Interface edits in a minibinder against a DUF3455 domain-containing protein

The target is a DUF3455 domain-containing protein from Gammaproteobacteria.

Target sequence: MNRSACIVRSLALSAALAAAGCASVQPPETPDYLKPPADQSAYLMTRGSGDYLYECRATPGAPKGHAWQFKATEATLSDADGKPVGRIGAGPLWTAADGSRFTGVPQARKPVEQDKAVPWLLLGTKDNSGDGVFGRTKSVQRVDTEGGLFPNAPCTRRQAGQIARVPYKATYYYYR

Starting binder sequence: QEEENEKLIEKYKEDPENFAEYFKEYVKKNPYYTERTLKILIKLAKKRKNYKLLYVLYQKQQV

Backbone model:
């Protein structure tokens, strides 16, 4: 009953219906260029919450010789019921609670209107490891983004090396 | 997709000095570009010491 909705109910009626019933995660509405290859199916949705990390660095070409540079995304990932699934760290590296992992590889972006938040993304994956929930992930979509933008705080030589943390939220869909 | 990547590289070669402004406007309207293209543009900008373009390109590596 708990985990058996996909297999038990469908198998009792038909093997074909059981297979169709296993695709319970509905993909988000996106432009075609943010959709993964058609042979991949959505299998997981998580809500991400955390921070974008920026470092003030010497930056040739910036107006004052220094600029906030993206350093990392750090987030916790929860499923629809709020249960912990994993984390995102530098890389960006997805690490599940079960130890499976992959590194995201950005493929396409959709700017959010008026630059109110970090863009929506389509990512591929590389360096998958472990047999768990992230071991066979092939694509990730990031949608419904909030925050994470470059900080407004001053970044000059006096702030070199400072870290700014900018809160963000997003919804992630995972495909295999 | 490969054609779009080739267009960006060709545009840079035609007018390197103004490419930073072109690219900023391009990505507002054309969000799809590959990481491979971004890496190629960074390599070319480094070779010419095009620091204005490098600044713009590094901002786009944000994930």
């Amino acid at each position: 009953m708990n985990r058996s909705a996909c297999i038990v109910r469908s198998l009792a009626l038909s093997a074909a219906l059981a297979a169709a019933g296993c695709a319970s995660v509905q993909p988000p509405e996106t432009p075609d260029y943010l959709k993964p290859p058609a042979d991949q199916s959505a299998y997981l949705m998580t809500r991400g919450s955390g921070d974008y990390l920026y470092e003030c660095r010497a930056t040739p070409g910036a107006p004052k010789g220094h600029a906030w540079q993206f350093k990392a995304t750090e987030a916790t990932l929860s499923d629809a019921d709020g249960k912990p699934v994993g984390r995102i760290g530098a890389g960006p590296l997805w690490t599940a609670a079960d130890g499976s992992r992959f590194t995201g590889v950005p493929q396409a972006r959709k700017p959010v209107e008026q630059d109110k938040a970090v863009p929506w993304l389509l990512l591929g994956t590389k360096d998958n490891s472990g047999d768990g929930v992230f071991g066979r992930t092939k694509s990730v979509q990031r949608v419904d983004t909030e925050g994470g933008l470059f900080p407004n705080a001053p970044c000059t030589r006096r702030q070199a090396g400072q870290i700014a943390r900018v809160p963000y939220k997003a919804t992630y869909y995972y495909y295999r | 997709q490969e054609e779009e990547n080739e267009k960006l590289i060709e545009k840079y070669k035609e007018d390197p000095e103004n490419f930073a402004e072109y690219f900023k406007e391009y990505v507002k309207k054309n969000p799809y570009y590959t990481e491979r293209t971004l890496k190629i543009l960074i390599k070319l900008a480094k070779k010419r010491k095009n620091y204005k373009l490098l600044y713009v390109l590094y901002q786009k590596q944000q994930v």

All structures here are computational predictions, and each outcome comes from scoring the modelled interface, not from measurement.

1. E35Y/K52L/K60I scores about level with the template, meaning the best design so far, here the starting binder. At binder position 35, tyrosine still lies against target Pro106 but has no charge to keep the salt bridge with target Arg109. Binder Ile60 loses the backbone hydrogen bond to that arginine, Leu52 only grazes the target, and hydrogen bonds to target Tyr52 and Tyr54 disappear. The contacts do not explain why these losses cost so little. The edits are not kept.

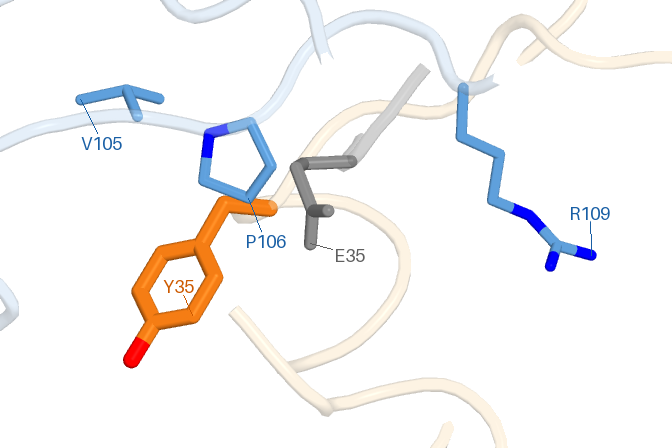
E35Y beside target Val105, Pro106 and Arg109, with the old side chain gray, the new one orange and target residues blue. Dashes in these pictures mark polar contacts in a single prediction; some don't hold up in repeat predictions, and the text doesn't count them.

2. Q61E leaves predicted affinity essentially unchanged. Binder Gln61, in helix 4, only brushes target Phe70 and Arg109. Glutamate gains a backbone hydrogen bond to that arginine, but its new charge forms no salt bridge. Binder Gln62 meanwhile loses its hydrogen bond to target Tyr54, which may cancel the gain. The template stands.

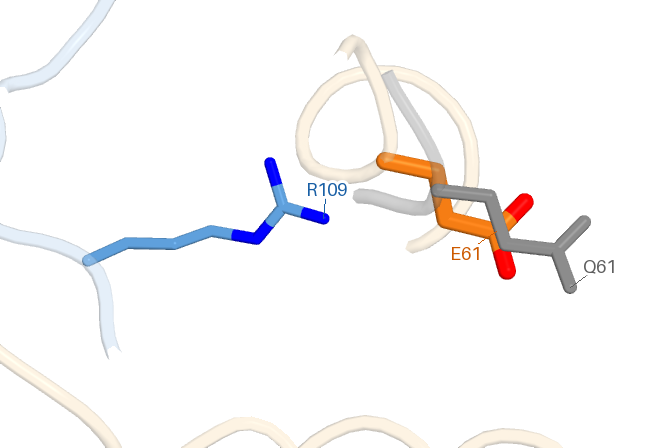
Q61E next to target Arg109.

3. Q59W is predicted to bind more weakly than the template. Binder Gln59 rests against target Phe150, and an indole could in principle stack on that ring. The mutant cannot be placed reliably on the target, however, so there are no new contacts to interpret. Tryptophan may be too bulky and rigid here, and glutamine stays.

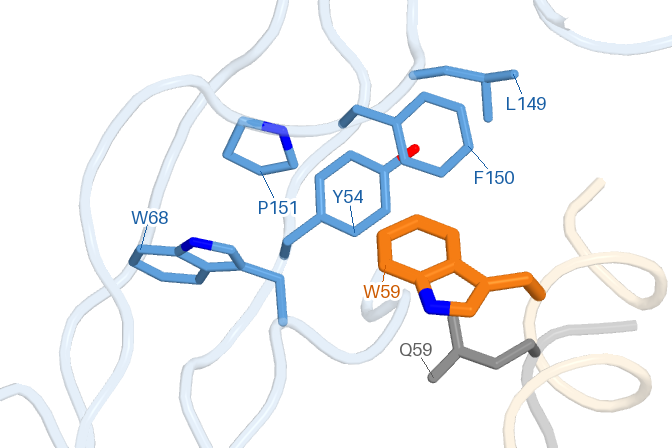
Q59W among target Tyr54, Trp68, Leu149 and Phe150.

4. P31Q/Y55T/V63F is computed to be roughly neutral. Binder Gln31 gives up most of proline's contact with target Tyr33, Lys110 and Pro111, and the small Thr55 hardly reaches the target loop that tyrosine covered. At the binder's C terminus, Phe63 keeps packing against target Phe70 and Pro92 and adds a backbone hydrogen bond to target Thr73. Gains elsewhere, including a salt bridge from binder Lys60 to target Asp115, may offset the losses. The template is retained.

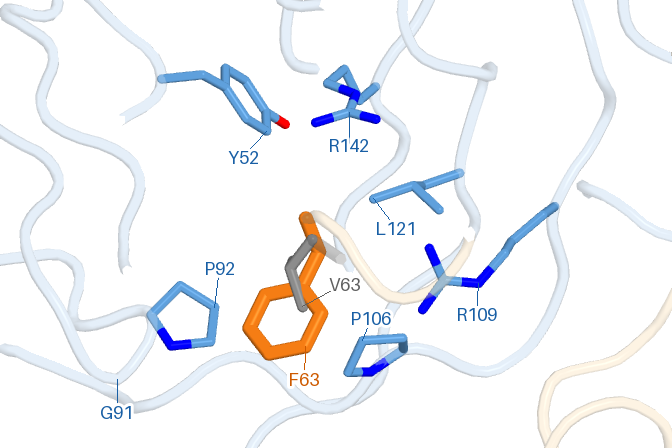
V63F with target Tyr52, Pro92, Pro106, Leu121 and Arg142.

5. Y32K/Y33F/K60S makes no appreciable difference to predicted affinity. Binder Lys32 leans on target Tyr33 as tyrosine did, while binder Phe33 has only slight contact with target Arg109. Binder Ser60 preserves the backbone hydrogen bond to that arginine, an interaction that needs no long side chain. Binder Pro31 gains a main-chain bond to it too, perhaps compensating for the looser packing. None of the edits is carried forward.

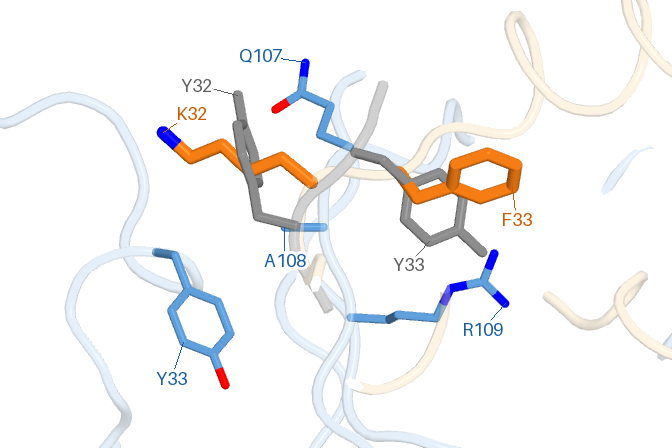
Y32K/Y33F near target Tyr33, Gln107, Ala108 and Arg109.

6. Y51N/K52A/K60E scores on a par with the template. Binder Asn51 still meets target Pro60, so that contact does not require a ring, and Ala52 loses only a glancing touch on target Gly61. Binder Glu60 keeps the backbone hydrogen bond to target Arg109 despite the charge reversal. These positions appear tolerant, but the edits are not adopted.

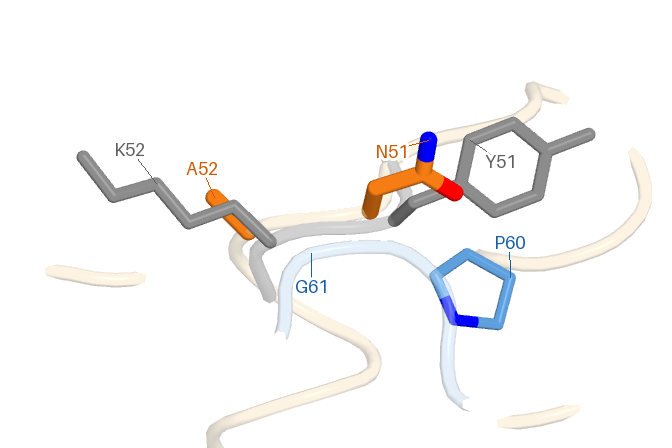
Y51N/K52A beside target Pro60 and Gly61.

7. Q59E/V63F is predicted to bind about as tightly as the template. Binder Glu59 largely withdraws from target Phe150. Binder Phe63 extends valine's hydrophobic contacts to target Leu121 but loses the backbone hydrogen bond to target Arg142. The extra packing plausibly balances the losses, and the template remains.

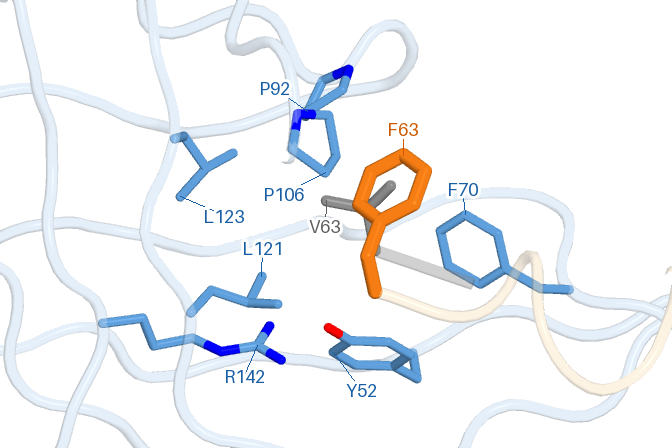
V63F among target Phe70, Pro92, Pro106, Leu121 and Arg142.

8. V63I is computed to be neutral. Binder Ile63 retains valine's backbone hydrogen bonds to target Tyr52 and Arg142 and its packing against target Phe70, Pro92 and Pro106. Its extra carbon brings target Leu121 within reach, so this hydrophobic patch seems to have room to spare. Valine stays in the template.

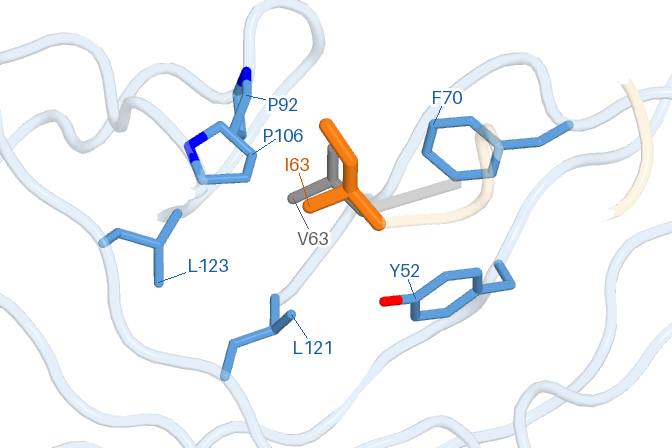
V63I with target Tyr52, Phe70, Pro92, Pro106 and Leu121.

9. With E35D/Q62E, predicted affinity increases. The shorter binder Asp35 keeps the salt bridge to target Arg109 and adds packing and a main-chain hydrogen bond with Gln107 on the same target strand. Binder Glu62, similar in shape to glutamine but charged, exchanges a hydrogen bond to target Tyr54 for salt bridges with target Arg109 and Arg142, and also contacts target Val118. Both acids appear to suit this basic patch, though their contributions cannot be separated. This mutant becomes the template.

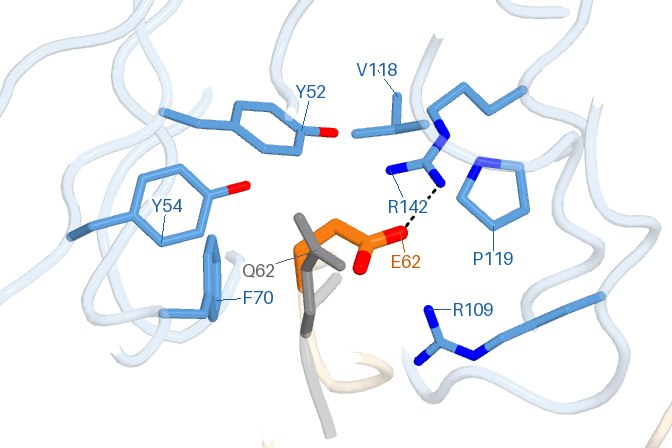
Q62E with target Tyr52, Phe70, Arg109, Val118 and Arg142.

10. D35V/Y58S scores below the template. Binder Val35 still touches target Pro106 but loses the salt bridge to target Arg109 and the contacts with target Gln107. The main-chain bond between binder Tyr33 and target Arg109 also goes. Binder Ser58 gains a hydrogen bond to target Gln69, apparently too little to repay the loosened hold on the strand. Both edits are dropped.

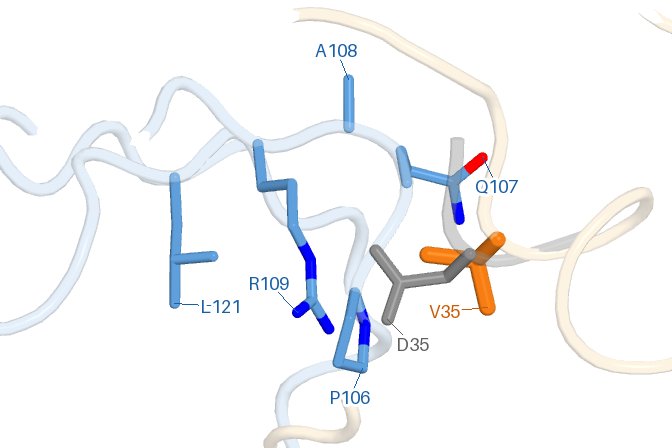
D35V beside target Pro106, Gln107, Ala108 and Arg109.

11. Q1F/Y55F/Q61E is computed to be unfavorable. The contacts offer little explanation: binder Phe1 still meets target Tyr33, binder Phe55 covers the same target loop as tyrosine, and binder Glu61 remains peripheral. The missing hydroxyl or an added negative charge beside binder Glu62 could matter, but neither change is isolated here. The template stands.

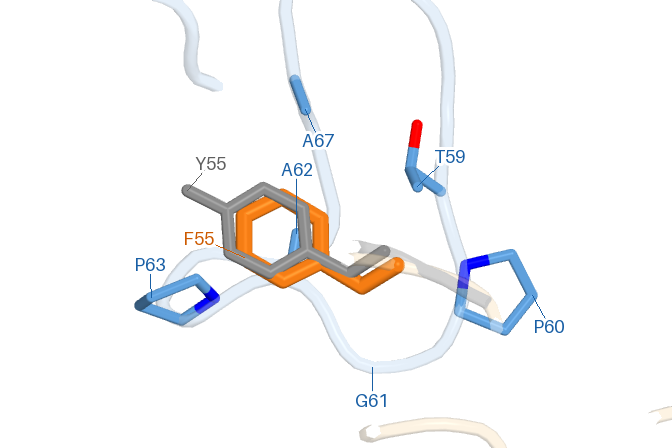
Y55F against target Thr59, Gly61, Ala62, Pro63 and Ala67.

12. With Q59R, predicted affinity decreases. Binder Arg59 lies against target Phe150 just as glutamine does, and its charge finds no salt-bridge partner. Elsewhere, binder Glu62 gains contact with target Pro119 while binder Val27 leaves target Pro111. These small shifts do not clearly account for the decrease, and this template keeps Gln59.

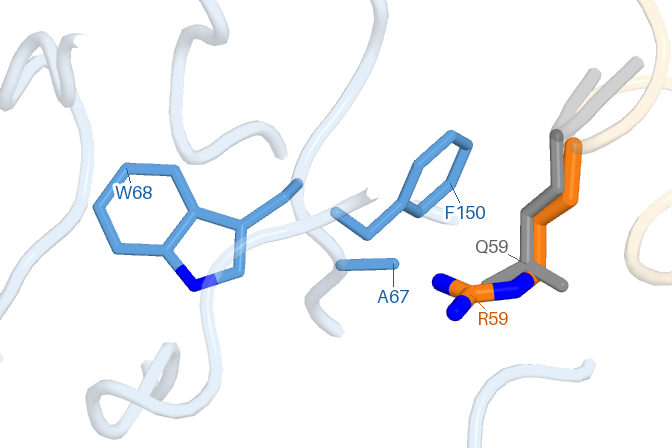
Q59R near target Ala67, Trp68 and Phe150.

13. Y51F/Y55R/V63E scores far below the template. No dependable bound arrangement emerges, so only the old contacts offer clues. Binder Tyr55 covers an uncharged target loop, and binder Val63 sits among target Phe70, Pro92, Pro106 and Leu121. Placing charges on both surfaces is probably costly, although an effect of Y51F beside target Pro60 cannot be excluded. The mutant is discarded.

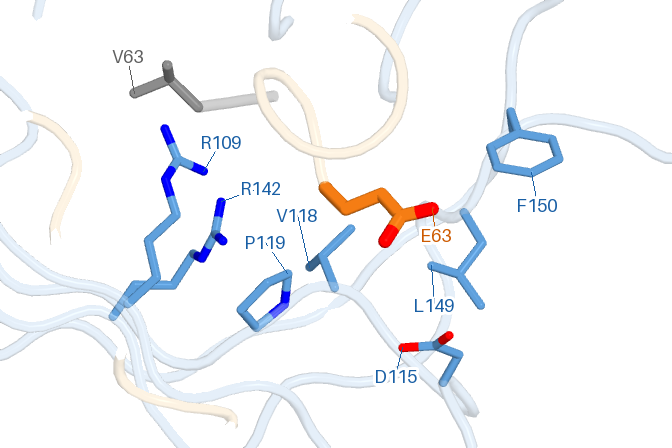
V63E, laid onto the template's pose, with target Arg109, Val118, Pro119, Arg142 and Phe150.

14. E62M/V63M is predicted to bind much more weakly. Binder Met62 nestles among target Tyr52, Tyr54, Phe70 and Phe150 but cannot form glutamate's salt bridges with target Arg109 and Arg142. Binder Met63 keeps most of valine's contacts, losing target Leu121. The lost charge pairing is the likelier cause, suggesting that added hydrophobic contact is a poor substitute here. Neither edit is kept.

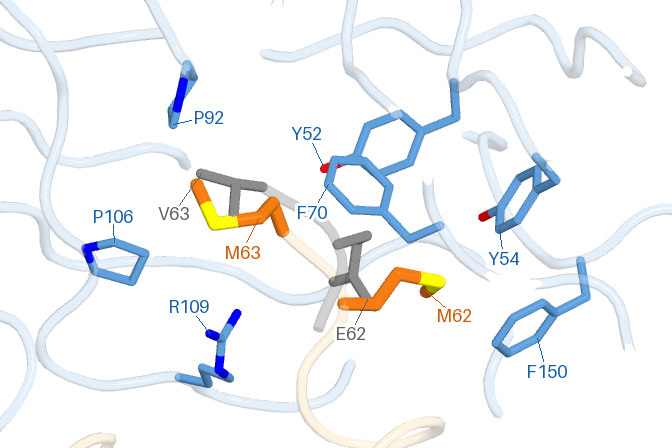
E62M/V63M among target Tyr52, Tyr54, Phe70, Pro92, Arg109 and Phe150.

15. Y55L/V63L is computed to be strongly unfavorable. Its placement on the target is too uncertain to assign contacts. Both binder positions remain hydrophobic, so shape may be the issue: leucine lacks the flat ring that Tyr55 lays on the target loop, and it branches farther from the backbone than Val63 does. The template is unchanged.

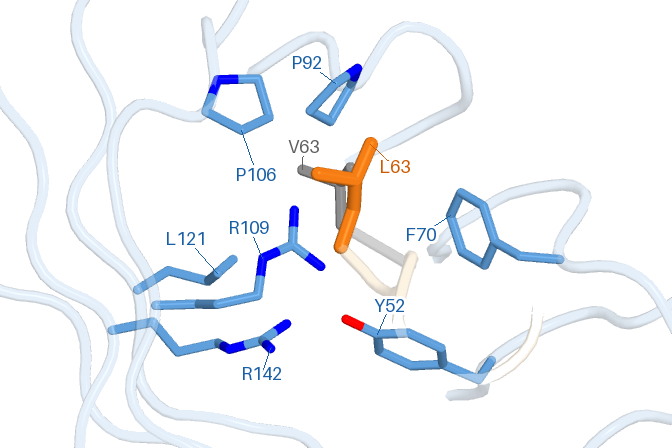
V63L with target Tyr52, Phe70, Pro92, Pro106 and Leu121.

16. P31D/Q61R/V63I is predicted to bind much more tightly. Binder Pro31 only skims the target in the template, whereas Asp31 forms a salt bridge with target Lys110 and a backbone hydrogen bond to target Tyr33. Binder Arg61 gains a backbone hydrogen bond to target Arg109 as binder Lys60 loses its own, and Ile63 keeps most of valine's contacts. V63I alone was neutral in mutant 8, which points toward the other edits, although that comparison used a different template. All three are carried forward.

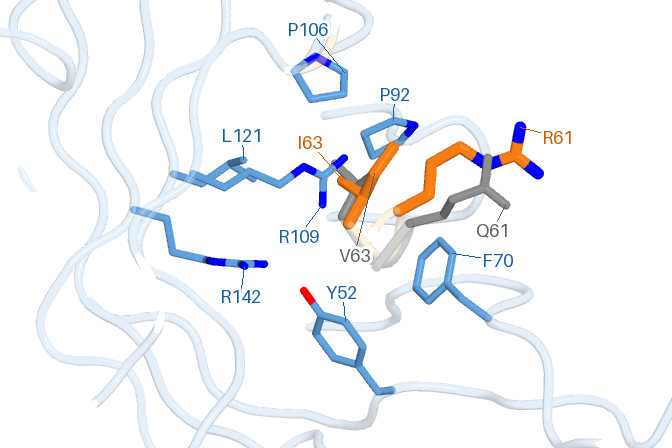
Q61R/V63I with target Tyr52, Phe70, Pro106, Arg109 and Arg142.

17. Q59R scores above the template, reversing its outcome in mutant 12. Binder Arg59 stays against target Phe150 and gives up glutamine's hydrogen bond to the backbone of target Trp68. The larger change is at the binder's C terminus: Ile63 leaves target Phe70 and contacts target Val118, Pro119 and Phe150, while binder Glu62 loses its packing on target Tyr52 and its backbone bond to target Arg109. The benefit may therefore be indirect, through a repacking that the preceding edits permit. This mutant becomes the template.

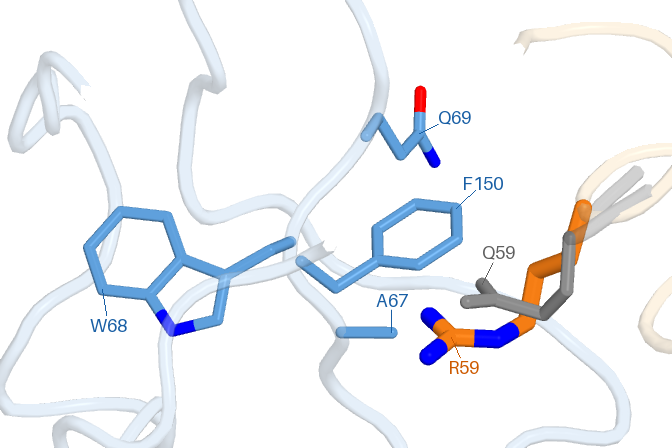
Q59R beside target Ala67, Trp68, Gln69 and Phe150.

18. With Y33R/Y55V, predicted affinity decreases sharply. In the template, binder Tyr33 pairs its backbone with target Arg109 and lies against that residue and target Pro111, while binder Tyr55 spans the loop around target Ala62. The mutant yields no trustworthy docked model. Arginine may be repelled by target Arg109, and valine may be too small to cover the loop. Both tyrosines stay.

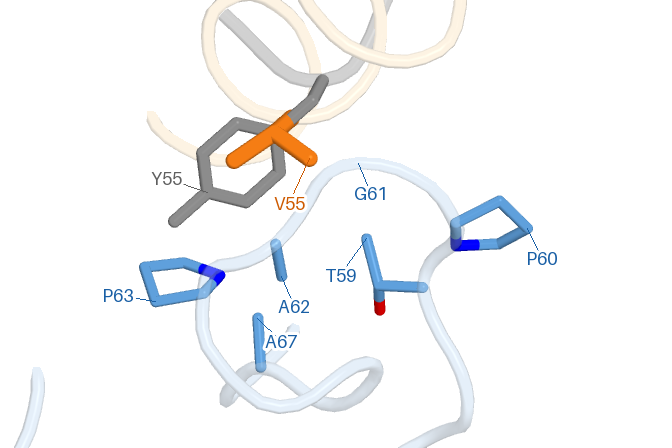
Y55V beside target Thr59, Gly61, Ala62, Pro63 and Ala67.

19. Y55Q/R61F scores far below the template. Binder Gln55 reaches only target Ala62, abandoning target Thr59, Gly61, Pro63 and Ala67. Binder Phe61 preserves the backbone hydrogen bond to target Arg109. The uncovered loop is thus the more visible explanation, though removing the arginine side chain may also contribute. The edits are not adopted.

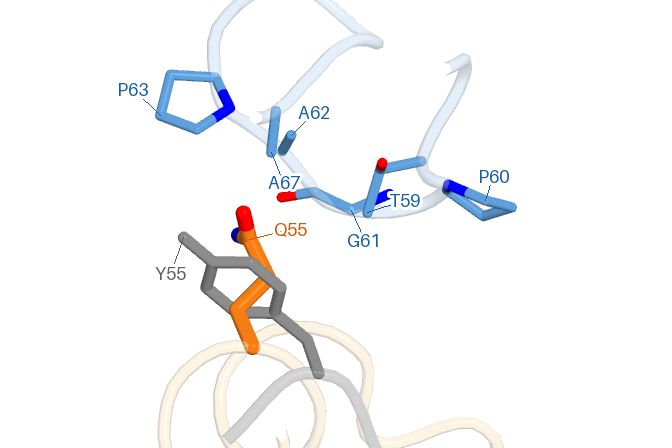
Y55Q with target Thr59, Gly61, Ala62, Pro63 and Ala67.

The best design is mutant 17, which carries P31D/E35D/Q59R/Q61R/Q62E/V63I. It scores far above the starting binder, and its interface is predicted with confidence.

Final binder sequence: QEEENEKLIEKYKEDPENFAEYFKEYVKKNDYYTDRTLKILIKLAKKRKNYKLLYVLYRKREI

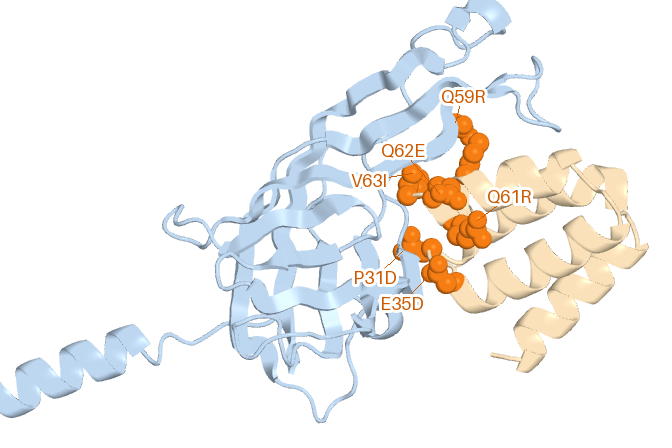
The final complex, with the target pale blue, the binder pale orange and side chains that differ from the start as orange spheres.

The predictions favor acidic binder residues facing the target's basic ones: Asp31 for target Lys110, and Asp35 for target Arg109. Main-chain hydrogen bonds from binder Tyr33 and Asp35 fasten the same target strand. Glutamate is also favored at binder position 62, although its salt bridges appear in an earlier template and the final model shows only packing against target Phe70. Each of these acids arrived with other edits, so their individual worth is uncertain.

For packing, the predictions favor tyrosine at binder position 55, spread over the target loop from Thr59 to Pro63. Every mutant replacing it scores lower except the one with threonine on the starting binder, though all carry other edits too. Binder position 63 suits a hydrophobic residue such as isoleucine or valine, with its backbone bonded to target Tyr52 and Arg142; phenylalanine is tolerated in the starting binder. Binder Arg59 against target Phe150 is favored only once P31D/Q61R/V63I is present, while binder positions 51, 52 and 60 appear permissive.

The predictions argue against tryptophan at binder position 59, and against combinations that replace the acids at 35 or 62 with hydrophobic residues, put arginine at 33, or put glutamate, leucine or methionine at 63.